Engineer: The target is a recombinase family protein from Bacillaceae, possibly just one domain of it, and the binder is an antibody Fv.

Target sequence: MKKKMKAVGYVSVIKKYAKSKEHQKVMQGFQLLCDKKGWELVEIYEDKKESSKDPTPEMARMFREVSMNKDSDIEITIHYAFGGYMVNQKKQDTVSNL

Starting Fv: VH: QVQLVQSGAEVKKPGASVKVSCKASGYTFTSYGMHWVRQAPGQGLEYMGWINKKGDDTNYAQKFQGRVTMTRDTSISTVYMEVRRLRSDDTAVYYCATYITQGSVWGQGTLVTVSS VL: DIVMTQSPSSLSASVGDRVTITCRASQNIIYYLHWYQHEPGKAPKLLIYAARFLEGGVTSRFSGSGSGTDFTLTISTLQPEDFATYYCLQDIQEIWTFGGGTKVDIK

Structure prediction before any mutation:
Amino acid sequence: MKKKMKAVGYVSVIKKYAKSKEHQKVMQGFQLLCDKKGWELVEIYEDKKESSKDPTPEMARMFREVSMNKDSDIEITIHYAFGGYMVNQKKQDTVSNL
Amino acid sequence: QVQLVQSGAEVKKPGASVKVSCKASGYTFTSYGMHWVRQAPGQGLEYMGWINKKGDDTNYAQKFQGRVTMTRDTSISTVYMEVRRLRSDDTAVYYCATYITQGSVWGQGTLVTVSS
Amino acid sequence: DIVMTQSPSSLSASVGDRVTITCRASQNIIYYLHWYQHEPGKAPKLLIYAARFLEGGVTSRFSGSGSGTDFTLTISTLQPEDFATYYCLQDIQEIWTFGGGTKVDIK
């Protein structure tokens, strides 16, 4: 049996919506997607903003730790945007909407 | 002081090989791989490839497959990049680079001139 | 391979000008787009990573925006040290691709 590929997620949310049912479904969706694909979800980087113009320090941290670090053992990065999960699979050079 | 120090300029004839060294200091060498980028005169930056932190995996841009070899020697914190069967259009400044927790780090560049 | 198209290829500007440089990717790269400054005879310098984050030690005159395929680097108030060539870079693939560069010359 092959070792599971490791994944991280990213999402931003306006603070007043952070406890909404919609946002809770988004957070659960990262794990559901990883379960369906056979991936190990290691971490979800989440920015909770006061407004859409606020900084996104967790996205910056994810890029420094994972995306720009080619030696990272994280192979999958899942971005939630525009009502969907956008998946980057590092070693397959693929970006897909799911 | 985080540094990447490259070997000196070289002049080569077509058909020869060149091996450029890149010595790291001021960070944990074994935690990071190394990228190589070149710039020919009057041209833009061109990505050549990458060697991982262990030295057991490399990725080369298709243009360089079969002509470029990257290796590393952990005992002296050094990465090597060799270009074989040199042509005049391999004349360029060659850079090593890495991304560490302190940020982006680049070598000073090595001019390789290929002329008959 | 992903093709990165920069525009313009060169421009002339004066100290104090606002400068805007664009980069278009041939396919969706989300925000895996980085901006470099390069002076001949020096190593390239990372300015902006992940489309919009300022690298440590870089002046806030530089800013980046965009996602997907269309990206912009802005220099709010051009200074003498900003006359250089600027490159975008995608790193969403294992093999990176630079744009063709934008040379910013003194007017």

Where is the site?

Analyst: It spans the helix from M59 to M68, the loop carrying K70 and D71, and a strand region including H79, N88 and V95. Numbering is sequential along each chain. Antibody residues carry HC (heavy chain) or LC (light chain), and unlabelled ones are the target's. All structures and binding effects here come from modelling, not laboratory measurement.

Engineer: The starting Fv is our reference, the best design so far. What about HC N52->T/LC H34->I? The asparagine grazes D71, and the histidine lies against M68.

Analyst: The pair is predicted to weaken binding sharply. No reliable pose emerges, so neither mutation can be singled out.

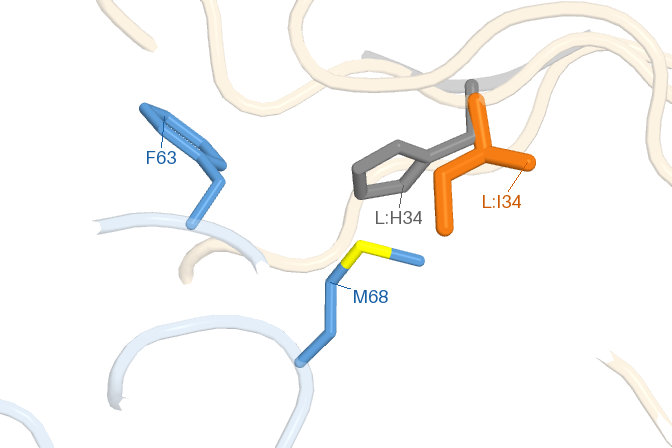
LC H34->I near target F63 and M68, with the old side chain gray, the new one orange and target residues blue. Here and below, any dashes link polar atoms that lie close in one sampled model; a bond that most other predictions lack is treated as absent in the text.

Engineer: Next is HC G33->N/LC Y31->I/LC I92->F. The glycine's backbone hydrogen-bonds to D71, the tyrosine touches M59 and F63, and the isoleucine meets N88 and V95.

Analyst: Predicted binding is far weaker, with no dependable placement. Added bulk at HC 33 or LC 92 may crowd the interface.

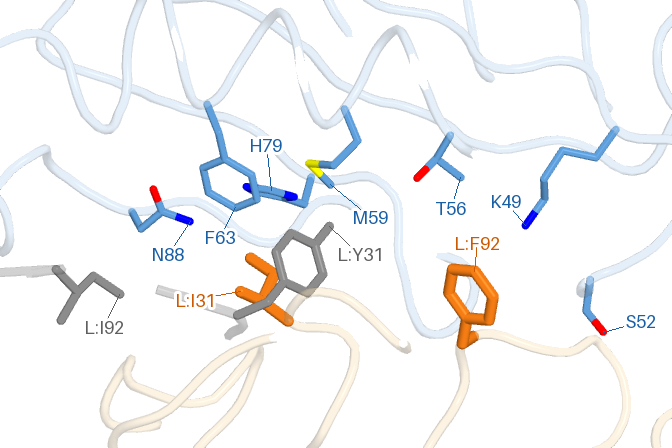
LC Y31->I/LC I92->F around target M59, F63, H79 and N88.

Engineer: And LC E94->I? This CDR-L3 glutamate rests on K91, with backbone hydrogen bonds to K70 and D93.

Analyst: Binding is predicted to stay about the same, so the reference stands. Isoleucine keeps both bonds and touches K90, K91 and D93. The negative charge seems dispensable, since those bonds use the backbone.

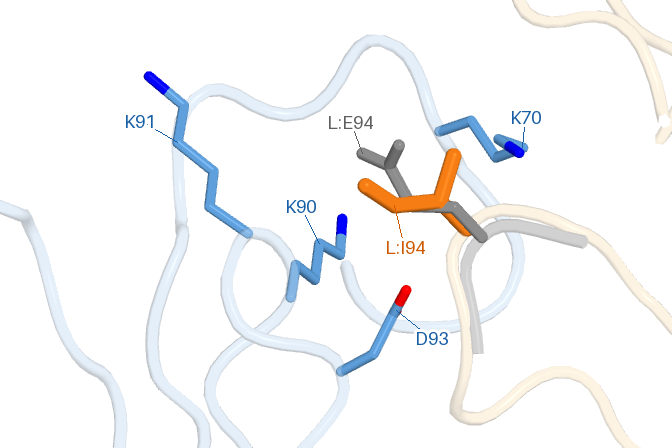
LC E94->I among target K70, K90, K91 and D93.

Engineer: In CDR-L1, LC N28->E/LC Y31->F/LC Y32->A? The asparagine skims M86 and V95, and LC Y31 covers M59 and F63. LC Y32 contacts F63 and hydrogen-bonds to S67 and H79.

Analyst: This is predicted to weaken binding greatly, and the pose is uncertain. I suspect LC Y32->A, which removes both a packing ring and a hydroxyl, but it isn't isolated.

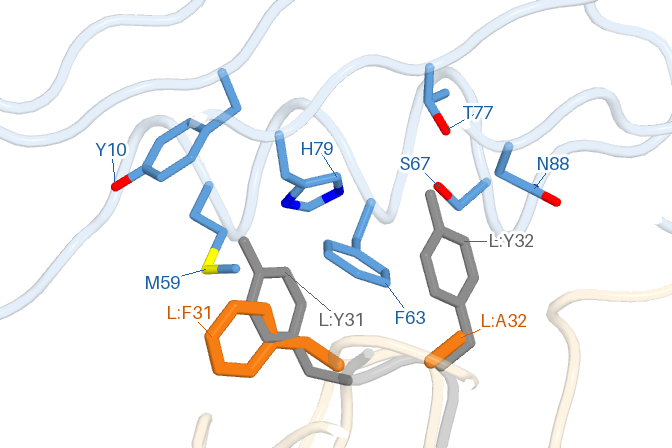
LC Y32->A/LC Y31->F near target M59, F63, S67 and H79.

Engineer: What about LC F53->I/LC W96->E? The phenylalanine sits on T56, M59 and A60, and the tryptophan just reaches K70.

Analyst: The candidate is predicted to strengthen binding and becomes the reference. LC E96 forms a salt bridge with K70, while LC I53 keeps M59 and A60, and LC R52 loses its hydrogen bond to T56. The new charge pair is the likeliest reason, though the two mutations come together.

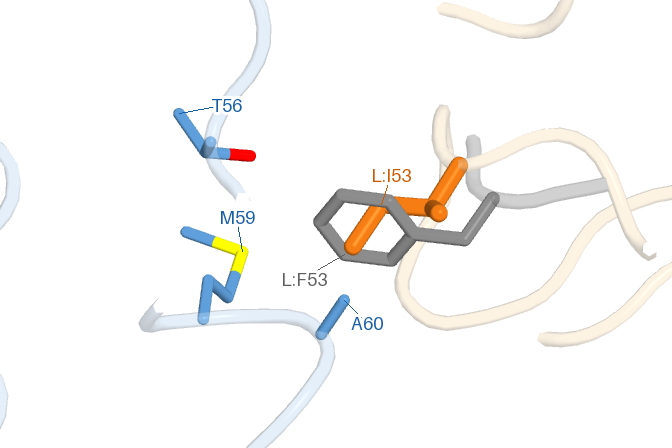
LC F53->I beside target T56, M59 and A60.

Engineer: Then LC Y31->R/LC Y49->S/LC E96->Q? LC Y31 now touches M59 and F63 and hydrogen-bonds to H79. Framework LC Y49 covers A60, F63 and M68 and bonds to R64, and LC E96 pairs with K70.

Analyst: Expected binding falls steeply, without a trustworthy pose. Serine cannot cover the helix as a ring does, and neutral glutamine cannot form a salt bridge, so either could contribute.

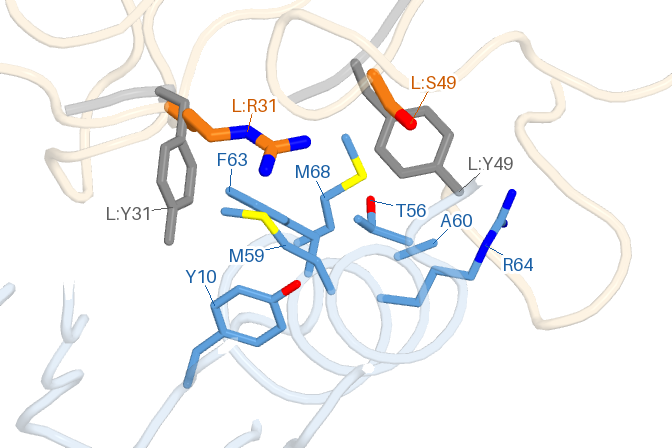
LC Y31->R/LC Y49->S along target M59, A60, F63, R64 and M68.

Engineer: How does LC I30->V/LC E94->D fare? The isoleucine lies across H79, M86 and V95. The glutamate meets K90 and K91, with its two backbone bonds.

Analyst: It is predicted to weaken binding substantially. Valine only brushes M86. Aspartate gains a salt bridge to K70 but loses the D93 bond, and LC E96 stops packing against K70. Shortening LC 30 probably uncovers the strand patch, and the two acids may compete for one lysine.

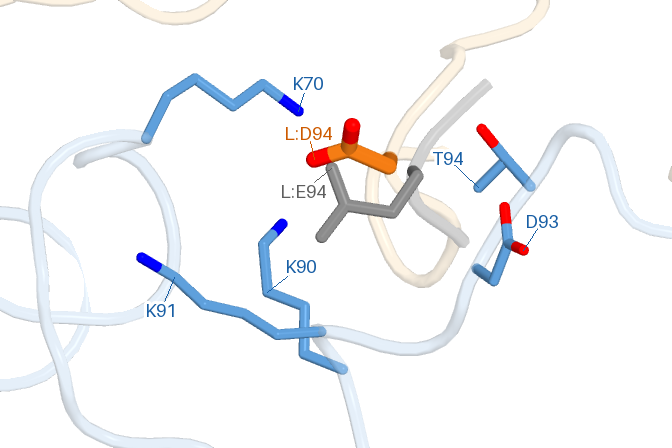
LC E94->D near target K70, K90, K91 and D93.

Engineer: Consider LC H34->W/LC I92->L/LC Q93->R. The histidine touches F63 and M68, the isoleucine N88 and V95, and the glutamine D93.

Analyst: The prediction is much weaker binding. Arginine hydrogen-bonds to N88 and the backbone of Q92, D93 and T94. However, tryptophan loses F63, leucine loses V95, both LC E94 backbone bonds go, and LC Y49 no longer bonds to R64. The new bonds apparently cannot offset the disturbed fit.

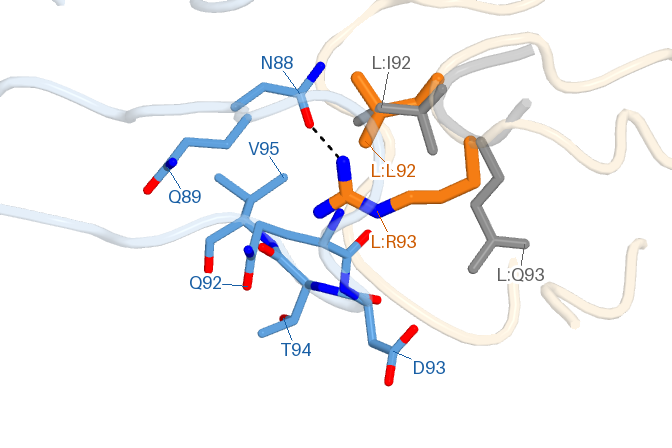
LC Q93->R/LC I92->L beside target N88, Q92, D93, T94 and V95.

Engineer: And HC G33->L/LC I53->V? The glycine bonds to D71, and the isoleucine contacts M59 and A60.

Analyst: These are predicted to weaken binding severely, leaving no credible pose. Glycine may let the target loop approach closer than leucine allows, though valine could also cost helix packing.

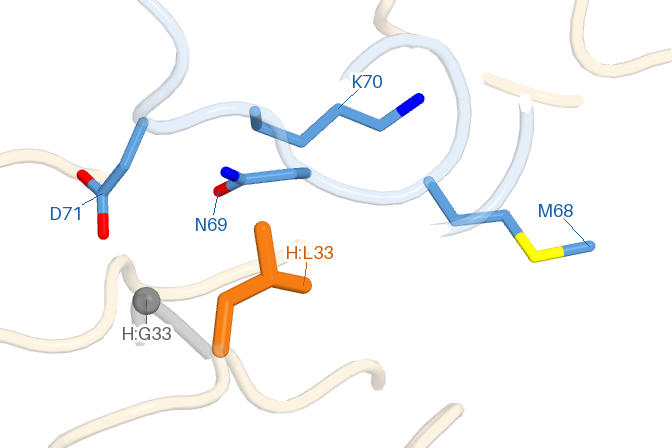
HC G33->L near target N69, K70 and D71.

Engineer: What of HC G33->R/HC Y99->D/LC I30->Q? They affect the D71 backbone bond, the tyrosine's contact with M68, and the isoleucine's with H79, M86 and V95.

Analyst: Computed binding drops heavily, and the placement is unresolved. All three HC G33 replacements fare this way, which suggests little room there, but each comes with other mutations.

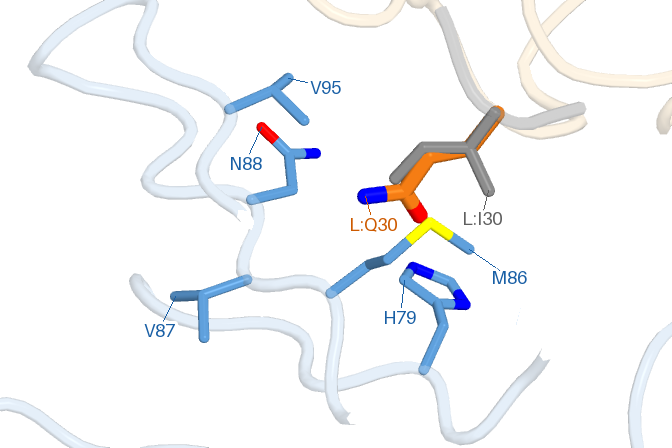
LC I30->Q, laid onto the earlier design's pose, near target H79, M86 and V95.

Engineer: Next, HC T101->S/LC I30->H. The threonine grazes R64, and the isoleucine spans that same strand patch.

Analyst: This is predicted to weaken binding by a wide margin. Serine still grazes R64, whereas histidine keeps only M86. As with valine, losing H79 and V95 suggests that isoleucine's size and nonpolar shape suit this patch.

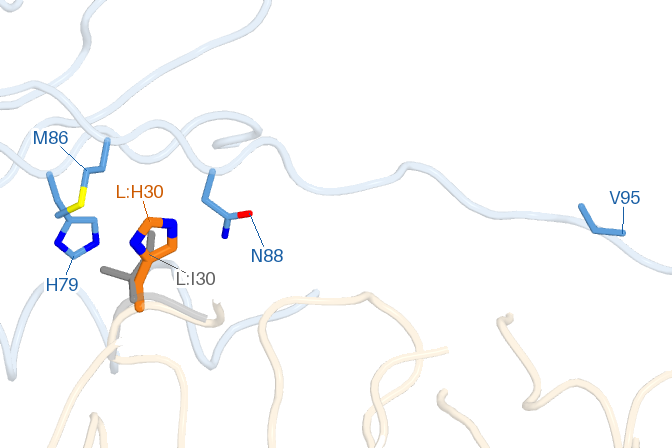
LC I30->H against target H79, M86, N88 and V95.

Engineer: What about LC Q93->K alone, where glutamine rests on D93?

Analyst: Predicted binding is essentially unchanged, and the reference stays. Lysine and the LC I92 backbone hydrogen-bond to N88, and LC Y32 bonds to T77. LC I92 loses V95 and LC E94 its D93 bond, so gains and losses seem to cancel.

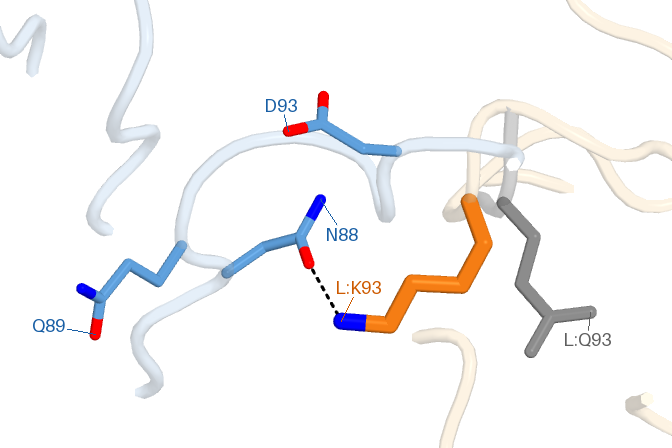
LC Q93->K near target N88, Q89 and D93.

Engineer: And LC Y31->K? The tyrosine contacts M59, F63 and H79, hydrogen-bonding to the last.

Analyst: It is predicted to strengthen binding, giving a new reference. Lysine touches only M59, while LC R52 gains a hydrogen bond to the D54 backbone. The contacts don't readily explain the gain, but the ring is evidently unnecessary.

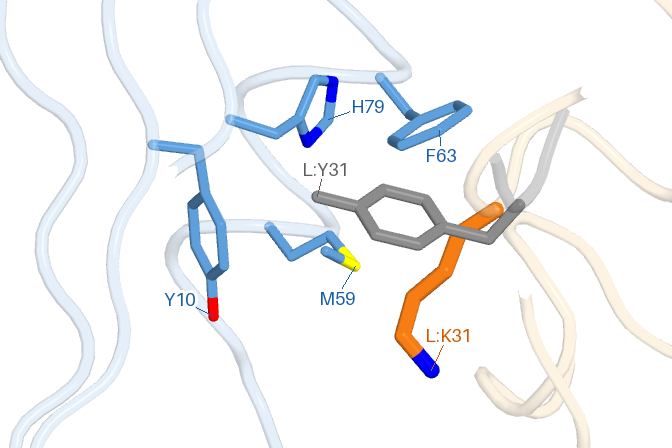
LC Y31->K near target Y10, M59, F63 and H79.

Engineer: Now LC R52->G/LC I53->F/LC D91->N. The arginine bonds to the K53 and D54 backbone and sits near positively charged K49. The isoleucine meets M59 and A60, and the aspartate skims S67 and M68.

Analyst: Together they are predicted to strengthen binding, and all three carry forward. Asparagine hydrogen-bonds to the side chain and backbone of S67, the restored phenylalanine covers M59 and A60, and glycine makes no lasting contact. Relief of repulsion from K49 may help, as may an amide that can donate hydrogen bonds, but their shares are unknown.

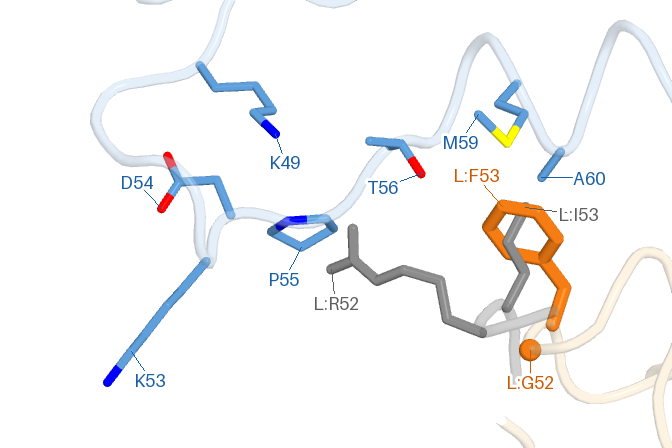
LC I53->F/LC R52->G near target K49, D54, M59 and A60.

Engineer: How about HC K53->E/LC N91->K? The lysine lies against D71 and bonds to it through the backbone, and the asparagine holds S67.

Analyst: Modelled binding becomes far weaker. Glutamate keeps the backbone bond but puts negative charge beside D71, and the new lysine trades both S67 bonds for contact with M68. Both changes plausibly hurt.

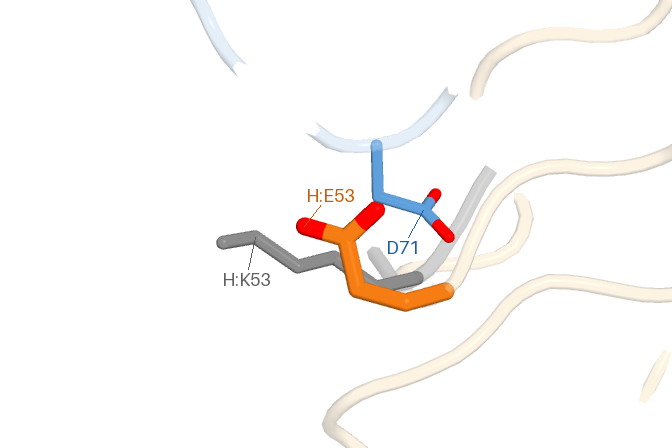
HC K53->E beside target D71.

Engineer: And LC Y32->R/LC Y49->H/LC E94->H? LC Y32 meets F63, S67 and H79, LC Y49 covers A60, F63, R64 and M68, and LC E94 touches K91 and bonds to K70 and D93.

Analyst: The set is predicted to weaken binding drastically, with no convincing pose. Since LC 94 accepts isoleucine, losing the two tyrosines around F63 is the likelier cause.

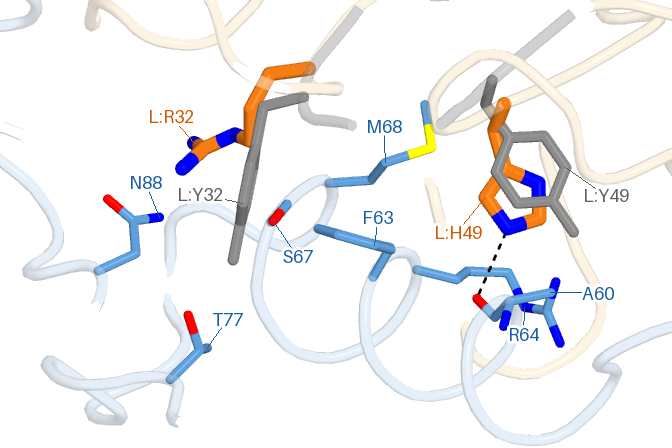
LC Y49->H/LC Y32->R around target F63, R64, S67 and M68.

Engineer: What about HC Y99->E/LC E94->F? The CDR-H3 tyrosine touches R64 and M68, and the glutamate's contacts are as before.

Analyst: Binding is predicted to hold about level, so neither is kept. HC E99 forms a salt bridge with R64, and LC F94 retains the backbone bonds while lying against K70, K90 and K91. Lost contacts may offset this: HC 99 leaves M68, LC Y49 leaves R64, and LC N91 drops one S67 bond.

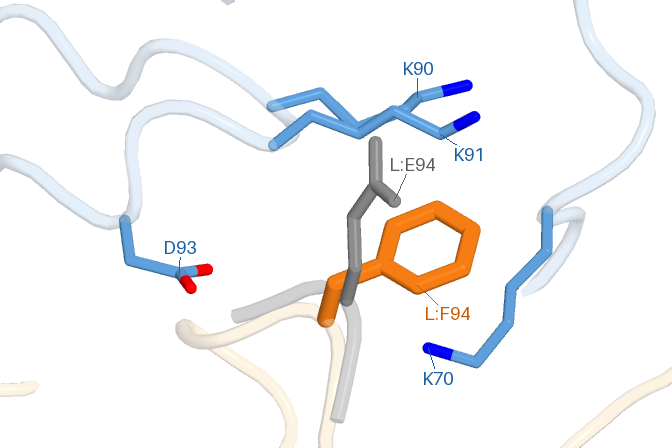
LC E94->F among target K70, K90, K91 and D93.

Engineer: And HC G103->D, where glycine has no consistent target contact?

Analyst: That is predicted to weaken binding. Aspartate hardly reaches R64, and LC Y49 loses F63. It may disturb the nearby packing without earning a salt bridge.

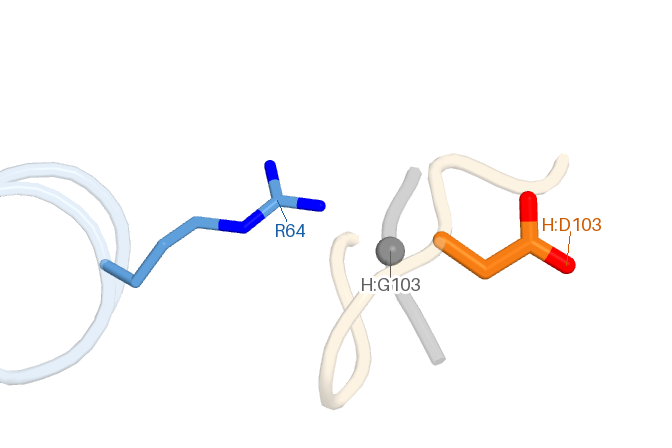
HC G103->D near target R64.

Engineer: Which design is best overall?

Analyst: The current reference, carrying LC Y31->K/LC R52->G/LC D91->N/LC W96->E. It is predicted to bind far more strongly than the start, with a confidently modelled interface.

Final Fv: VH: QVQLVQSGAEVKKPGASVKVSCKASGYTFTSYGMHWVRQAPGQGLEYMGWINKKGDDTNYAQKFQGRVTMTRDTSISTVYMEVRRLRSDDTAVYYCATYITQGSVWGQGTLVTVSS VL: DIVMTQSPSSLSASVGDRVTITCRASQNIIKYLHWYQHEPGKAPKLLIYAAGFLEGGVTSRFSGSGSGTDFTLTISTLQPEDFATYYCLQNIQEIETFGGGTKVDIK

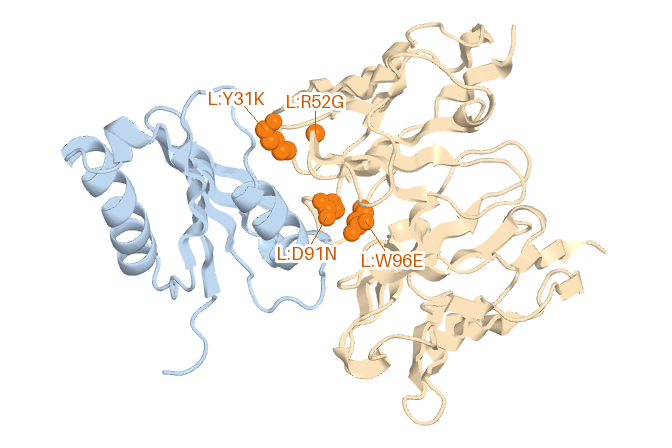
The final complex, target pale blue and binder pale orange, with side chains that differ from the start as orange spheres.

Engineer: So what does this target want from a binder?

Analyst: The predictions favor tyrosines at LC 32 and LC 49 around F63, a nonpolar LC 53 over M59 and A60, and isoleucines at LC 30 and LC 92 on the strands. LC 31 does better with lysine than tyrosine. Polar partners appear to matter too: an acid at LC 96 for K70, an amide at LC 91 for S67, and glycine at HC 33 and lysine at HC 53 beside D71, where HC H35 and HC W50 pack against the loop. LC 93 accepts lysine, and LC 94 accepts large nonpolar side chains, without predicted gain.

They disfavor an acid at HC 103. From combined mutations, and so less certainly, they argue against bulk at HC 33, replacing LC H34, smaller or polar residues at LC 30, losing either tyrosine around F63, and like charges facing D71 or K49.